A lysine on a helix marks one edge of this binding site, which otherwise consists of strands and loops carrying small or branched hydrophobic residues and a few asparagines. The site belongs to the sulfur carrier protein ThiS from Bacteroidota, and the binder is a helical miniprotein of 94 residues. Nothing here was measured: every structure and outcome is a computed prediction.

Target sequence: MTIILNNSPKEIAERATLESIVAAELGSKRNGVAVAVNNTVIPKTQHDSYIVQPNDTILIIKATQGG

Starting binder: SAALMLKLQEDGRIFIEQLKKRNPGISPLSAVEKTINFYRGVFKELGRTKQLKKYKKAVSKLDVKKIAKELKKNEDKLVENLIKFFDNVLKKVQ

This is the structural model for those sequences.
């Protein structure tokens, strides 16, 4: 199924969790990370239970960028 | 730091552009509310540093209705003006 990840279309497995998408992008590091789906920030405690839907727009925000 | 501010400004711009794209008829009031909620959520999830607390405080002081009223005066440039407004909010508390 297709989603928008950081402004780019991406093909992912159906029924993928938000945690699996974030892990593929960042590996195991989660400190200083925020994730928004469809204009809503999803708390880290909910990433494992959020099932990504077709055409979801996901934005990954990292505080450690360049400083 | 300046690098954190620039990153947050870039992410805010991306959020606002996507917000308008997904909601072409979005009102200035709703756009301001959603952008404030985005930044508050981001600051909470990023951590508890002194700088992040300053950003959170600055955003919590914003008068949503007053800002929306000003943005409505030039609604054709809602996205541009909303981006500029929040860029300045972050800059003023750096």
């Amino acid at each position: 199924m297709t989603i928008i990840l950081n402004n780019s279309p991406k093909e992912i497995a159906e029924r993928a969790t938000l945690e699996s998408i974030v892990a593929a992008e960042l590996g195991s590091k989660r400190n200083g990370v925020a994730v928004a789906v469809n204009n809503t920030v999803i708390p880290k405690t909910q990433h494992d239970s959020y099932i990504v839907q077709p055409n979801d727009t996901i934005l990954i925000i990292k505080a450690t960028q360049g400083g | 730091s300046a690098a954190l501010m620039l990153k947050l400004q870039e992410d805010g711009r991306i959020f606002i552009e996507q917000l308008k794209k997904r909601n072409p008829g979005i009102s200035p009031l709703s756009a301001v509310e959603k952008t404030i909620n985005f930044y508050r959520g981001v600051f909470k999830e990023l951590g508890r540093t002194k700088q992040l607390k300053k950003y959170k405080k600055a955003v919590s002081k914003l008068d949503v209705k007053k800002i929306a009223k000003e943005l409505k005066k030039n609604e054709d440039k809602l996205v541009e003006n909303l981006i500029k407004f929040f860029d300045n909010v972050l800059k003023k508390v750096q």

At the start, L4, D11 and I14 on the binder's first helix lie against target A63, I61 and L59, respectively. Further along, binder F15 and L19 rest on target N39, binder Q18 hydrogen-bonds to target N7, and binder R22 to target N38 and T57. On the second helix, binder F38, V42 and L46 cover the hydrophobic strands, while binder E45 pairs with target K44.

Each round makes several substitutions in the template, meaning the best design so far, and compares the variant with it. The starting binder is the first template.

Round 1 makes A3S/K7E/E45D, which is predicted to be deleterious. Binder E45 packs against target A34 and P43 and holds target K44 through a salt bridge and backbone hydrogen bonds. Aspartate keeps the charge but is one methylene shorter, and of these contacts it retains only target A34. Binder positions 3 and 7 merely brush the target's tail before and after, so lost reach at position 45 is the likeliest cause.

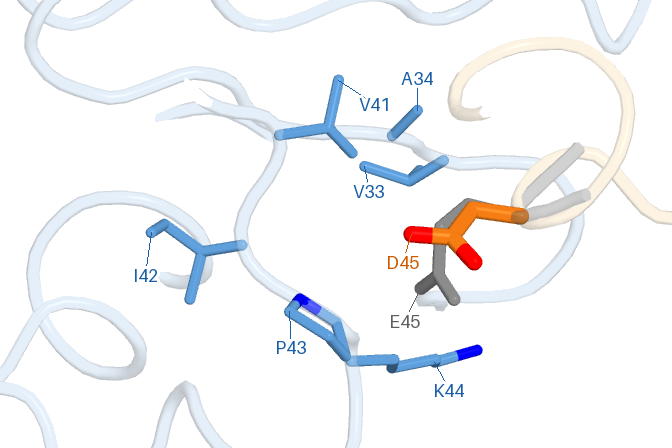
E45D beside target A34, P43 and K44, with the old side chain in gray, the new one in orange and target residues in blue. In every panel, a dashed line is a polar contact in that particular model; the description keeps to bonds found in a majority of the models.

Round 2, A3G/F15Y/V42S, is far less likely to bind, by the model. No reliable complex emerges, so we can reason only from the old contacts. Binder V42 sits on target A34 and I61, where serine would put a hydroxyl against hydrocarbon. Tyrosine also adds a hydroxyl to the ring beside target N39, and glycine can weaken a helix. Any of these could contribute.

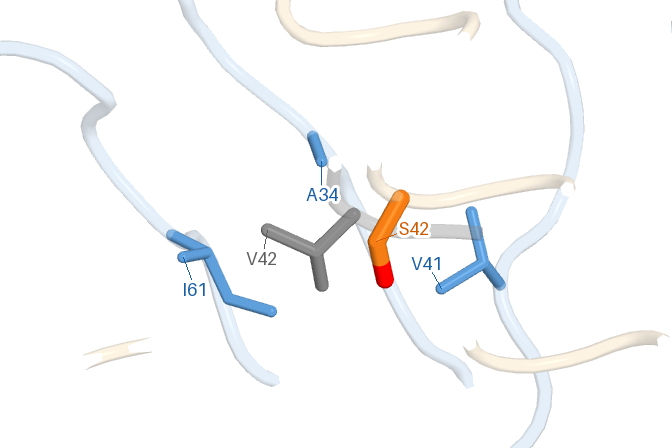
V42S with target A34, V41 and I61.

In round 3, F38I/E45Y/L46R proves far inferior by the score. The model cannot place this binder with confidence. In the template, binder F38 covers target A36, L59 and I61, and binder L46 covers target G32, V33 and A63. The variant shrinks the first side chain, brings a charge to the second's nonpolar patch, and removes the acid that pairs with target K44.

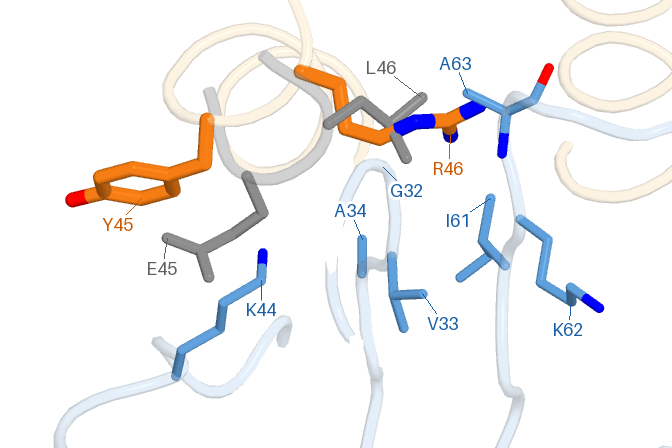
E45Y and L46R, laid onto the template's pose, near target V33, A34, K44 and A63.

Round 4 introduces S1N/L19I/E45A, and the predicted effect is deleterious. Alanine at binder position 45 still meets target A34 but loses target P43 and every bond to target K44. Isoleucine at position 19, which branches nearer the backbone than leucine, only grazes target N39. Binder position 1 has no lasting contact either way, so the two loosened edges probably account for the result.

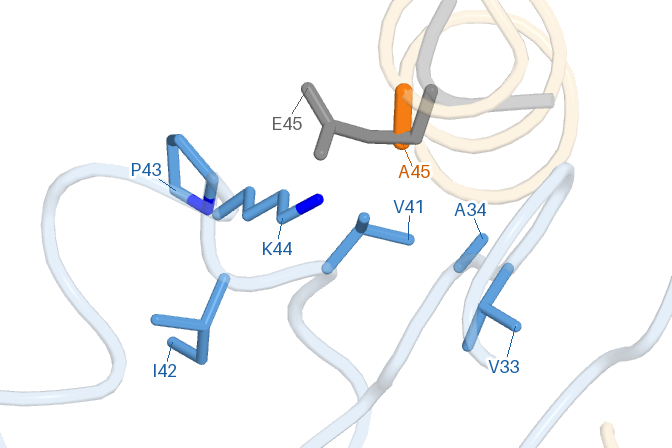
E45A facing target A34, P43 and K44.

With I14D/R22H, round 5 is much less likely to bind, by the model. Binder D14 gains a hydrogen bond to target N7 but gives up isoleucine's packing on target L59, and binder F38 loses that leucine too. Histidine at position 22 rests on target T57 without the long arginine's hydrogen bonds to target N38 and T57. The new polar contact appears to be poor compensation.

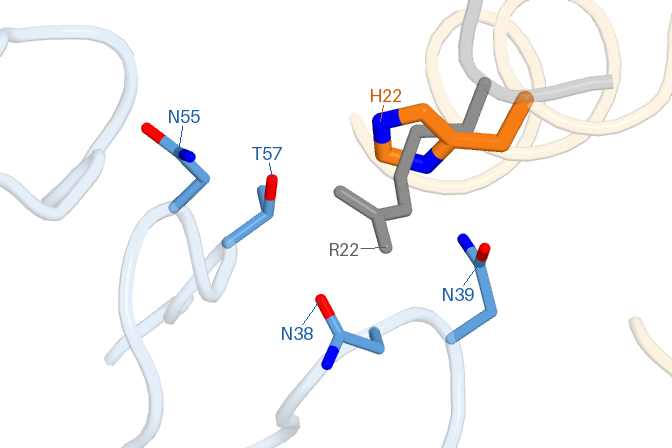
R22H near target N38, N39 and T57.

Round 6 brings L4V/F38L, a pair inferior by the score. Binder V4 keeps target A63 and adds target Q65. Leucine at position 38, however, only skims target A36, V41 and I61, without the phenyl ring's close packing or any evident replacement for it. The salt bridge from binder E45 to target K44 also disappears, a reminder that a substitution can disturb its neighbours.

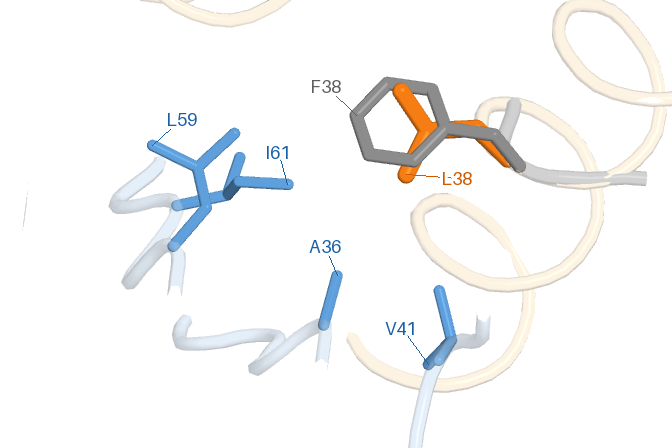
F38L over target A36, V41, L59 and I61.

The A3T/E45M variant of round 7 is less likely to bind, by the model. Methionine is long enough to preserve the packing on target A34 and P43, and binder L46 even gains target I61 and K62. Yet the bonds to target K44 are gone. Since binder position 3 loses only a faint touch on target Q65, this suggests that glutamate supplies something that length alone cannot.

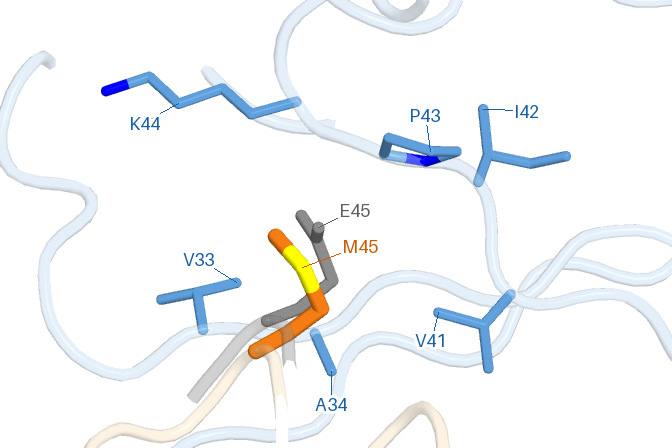
E45M alongside target A34, P43 and K44.

Round 8 combines A3T/L19M/V42E and is predicted to be strongly deleterious. There is no trustworthy pose to inspect. Glutamate at binder position 42 would press a charge between target A34 and I61, neither of which can offset the cost of stripping away its water. This is a plausible cause, although the change at binder L19, beside target N39, cannot be excluded.

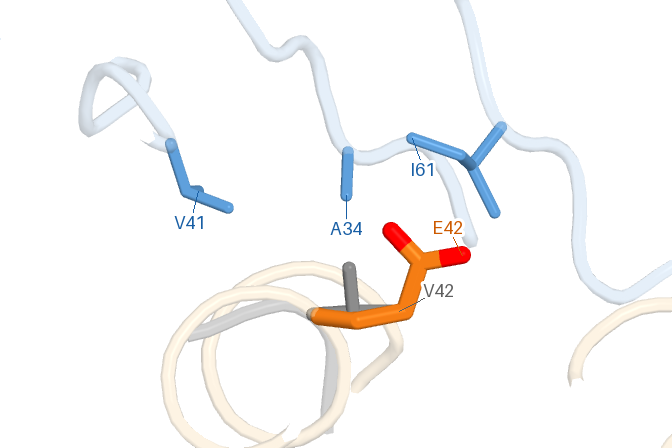
V42E, superimposed on the template's pose, with target A34, V41 and I61.

For round 9 the substitutions are I14M/L46F/E75P, and the result is inferior by the score. Binder F46 keeps all of leucine's partners and spreads onto target A34, I61 and K62. Meanwhile binder M14 makes only glancing contact with target N7 and L59, and binder F38 lets go of target L59. Proline enters a binder loop away from the interface. A broader footprint in one place need not improve the whole.

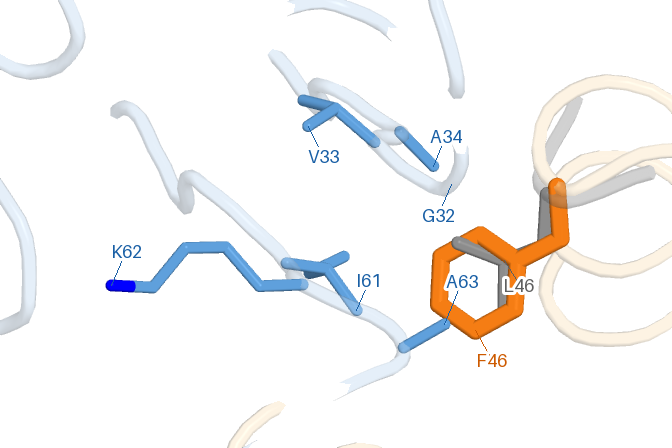
L46F against target V33, A34, I61 and A63.

Round 10, R22N/F38W, is deleterious in the prediction. Asparagine at binder position 22 lacks arginine's reach, losing the hydrogen bonds and just brushing target N39. Tryptophan at position 38 is larger than phenylalanine yet packs only on target I61, perhaps because its shape fits poorly. Binder V42 also loses target A34, although binder L46 picks up target I61.

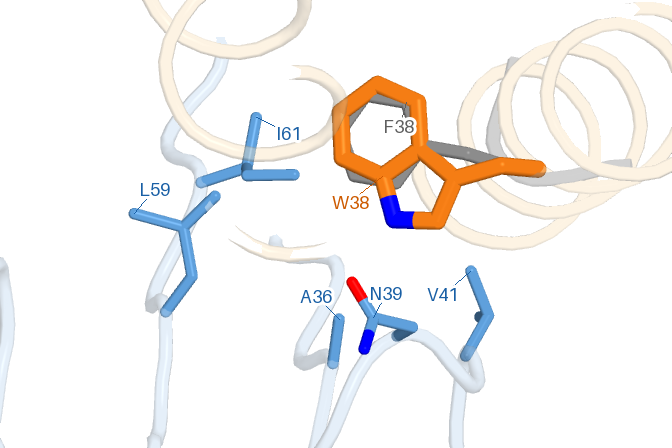
F38W among target A36, N39, L59 and I61.

L19F/N23A/E45D, in round 11, makes binding less likely, by the model. Binder F19 still rests on target N39, while alanine at position 23 drops a faint contact with it. This time binder D45 keeps the backbone hydrogen bonds with target K44, and binder L46 gains target I61 and K62. As in round 1, though, the salt bridge and the packing on target P43 are missing, which again points to insufficient length.

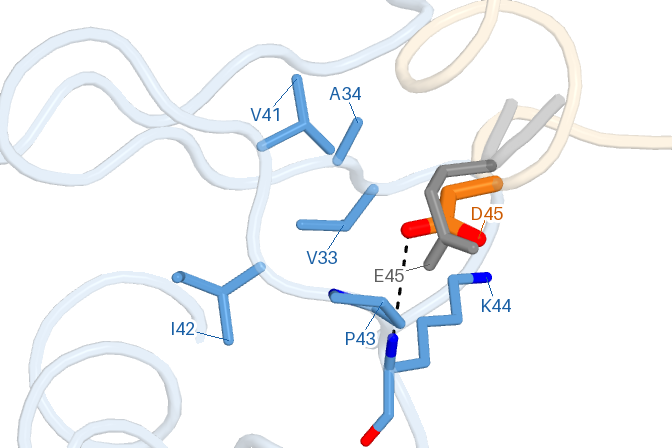
E45D next to target A34, P43 and K44.

Round 12 makes A3V/L4F/V42P, which is far inferior by the score. The model settles on no dependable complex. Proline lacks the amide hydrogen that a helix needs, so at binder position 42 it may distort the very turn that meets target A34 and I61. Phenylalanine at position 4 also adds bulk where leucine lay on target A63.

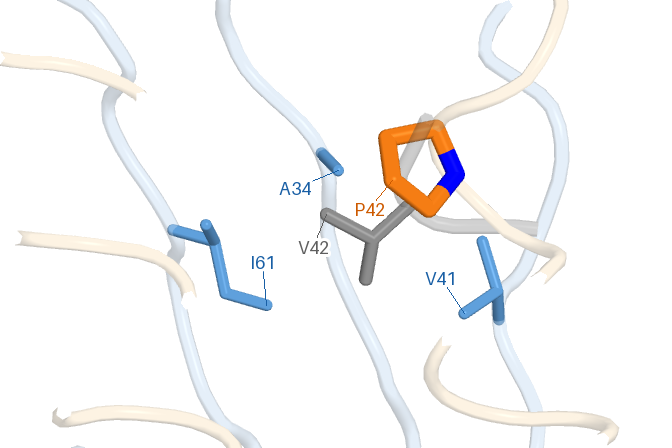
V42P, overlaid on the template's pose, by target A34, V41 and I61.

In round 13, V42P/L46N is predicted to be highly deleterious. Again the binder cannot be confidently positioned. Proline now comes with a polar amide in place of the leucine that covers target G32, V33 and A63. The recurrence casts suspicion on proline, although neither round tests it alone.

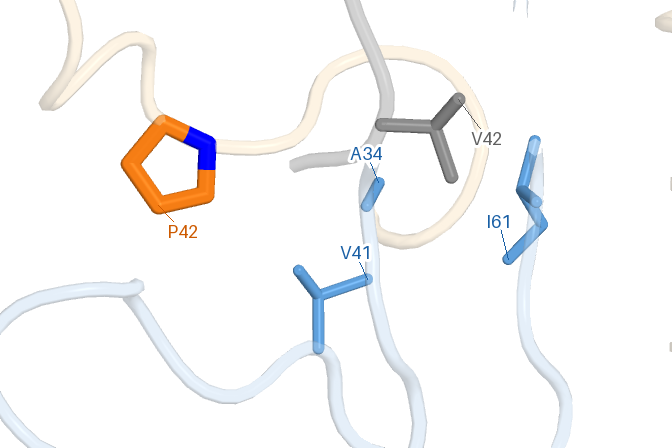
V42P, placed on the template's pose, facing target A34, V41 and I61.

Round 14 introduces L4I/F38S/V89I, and the predicted effect is beneficial. Serine at binder position 38 gives up the ring's packing on target A36, L59 and I61 and instead hydrogen-bonds to the backbone of target N39. Binder F15 and K34 also form hydrogen bonds involving backbone atoms with that asparagine. Binder I4 moves from target A63 to target Q65, and binder I89 stays clear of the interface.

A small hydroxyl may let the target's loop settle against the binder, an exchange that leucine and tryptophan could not offer, but the credit belongs to the substitutions as a group. This variant becomes the template.

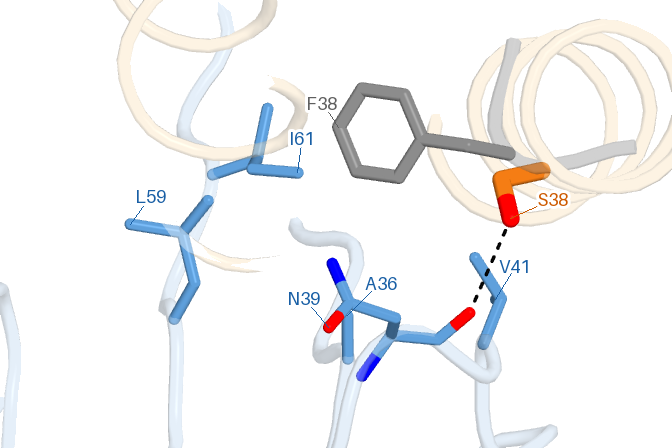
F38S with target A36, N39, L59 and I61.

Round 15, F15T/E45M, is far less likely to bind than the new template, by the model. No credible pose is found. Threonine removes the ring that lies on target N39, and methionine removes the charge that pairs with target K44. The variant in round 7 carried E45M and still had a pose, so F15T may add to the damage, though the templates differ.

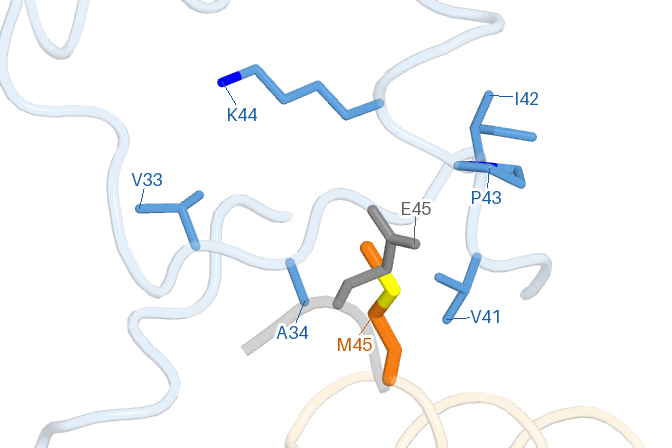
E45M in the vicinity of target A34, P43 and K44.

With R13K/Q51H, round 16 is superior by the score. Neither binder position has a steady target contact before or after. Elsewhere, binder F15 extends onto target A36 and L59, ground once covered by F38, and binder L46 gains target I61, while binder K34 releases target N39 and T40. Fuller hydrophobic coverage may be the benefit, but the contacts do not explain how these substitutions produce it. Both are carried forward into the template.

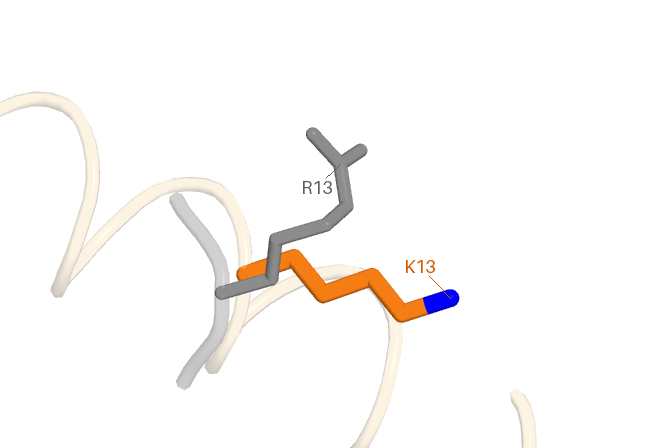
R13K, with no target residue close enough to be drawn.

Round 17 combines F15Q/V42M/R48W and is predicted to be markedly deleterious. Binder Q15 keeps the backbone hydrogen bond with target N39 and the contact with target L59, but no longer packs on target A36 or N39. Binder M42 holds target I61 and loses target A34. Binder S38 loses its hydrogen bond, and binder I4 and I14 lose target A63 and N7, respectively. New packing by binder W48 on target A63 and binder E45 on target V41 apparently cannot make up for this loosening.

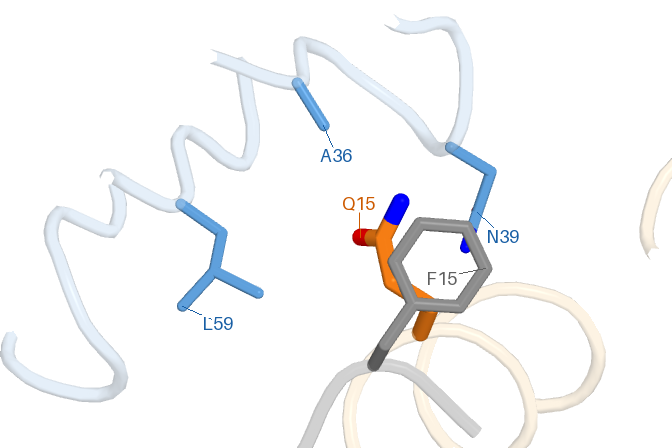
F15Q near target A36, N39 and L59.

The S38D/E45K variant of round 18 is far inferior by the score. It yields no convincing complex. Lysine at binder position 45 would face target K44 with a like charge, turning attraction into repulsion. Aspartate at position 38 brings a charge to the edge of the hydrophobic patch and, unlike serine, cannot normally donate a side-chain hydrogen bond to the backbone of target N39.

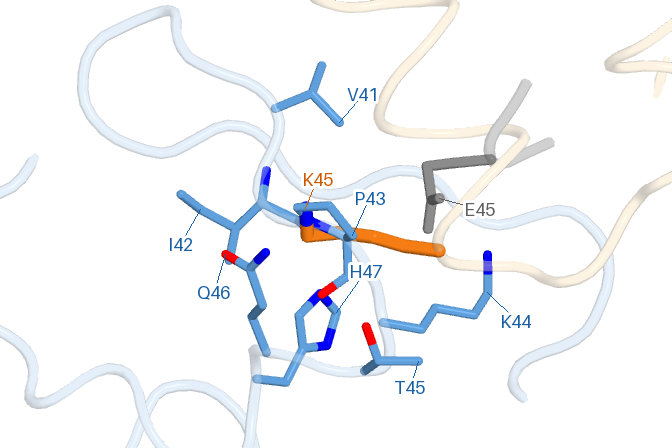
E45K, laid onto the template's pose, close to target P43 and K44.

Round 19, E17K/I67V, is less likely to bind, by the model. Binder position 17 loses a light touch on target N7, and position 67 lies outside the interface. Binder K34 regains target N39 and T40, while binder F15 loses target A36 and binder L46 loses target A34 and I61. The link to the substitutions is unclear, but this roughly reverses round 16 and again suggests that covering the strands matters more than the contacts of binder K34.

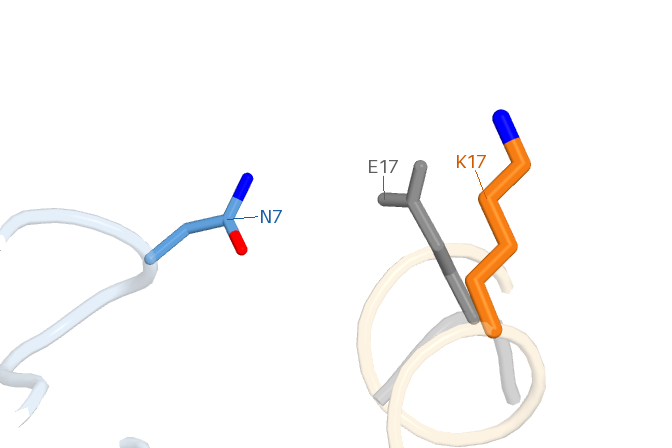
E17K beside target N7.

The best design overall is therefore the template from round 16, carrying L4I/R13K/F38S/Q51H/V89I. It is far superior to the starting binder by the score, and its interface is predicted with confidence.

Final binder: SAAIMLKLQEDGKIFIEQLKKRNPGISPLSAVEKTINSYRGVFKELGRTKHLKKYKKAVSKLDVKKIAKELKKNEDKLVENLIKFFDNILKKVQ

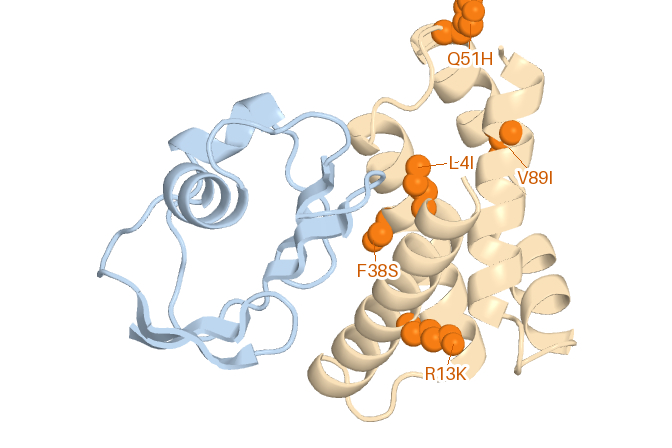
The final complex, with the target in pale blue, the binder in pale orange and the side chains that differ from the start as orange spheres.

What the predictions favor against this target, bearing in mind that no substitution was tested alone, is a hydrophobic center with polar anchors around it. On the binder, that center calls for a compact valine at position 42 over target A34 and I61, leucine at 46 over target V33, A34, I61 and A63, isoleucine at 14 on target L59, and phenylalanine at 15 across target A36, N39 and L59. Binder I4, D11 and L19 complete the packing on target A63, I61 and N39, respectively.

For the anchors, the predictions favor a full-length glutamate at binder position 45 for target K44, a long donor such as arginine at 22 for target N38, and a small serine at 38 for the backbone of target N39, with binder Q18 bonding to target N7. They disfavor proline in the second helix, charged or polar residues at binder positions 14, 42 and 46, loss of the ring at 15, and any shortening, neutralizing or charge reversal of the glutamate at 45.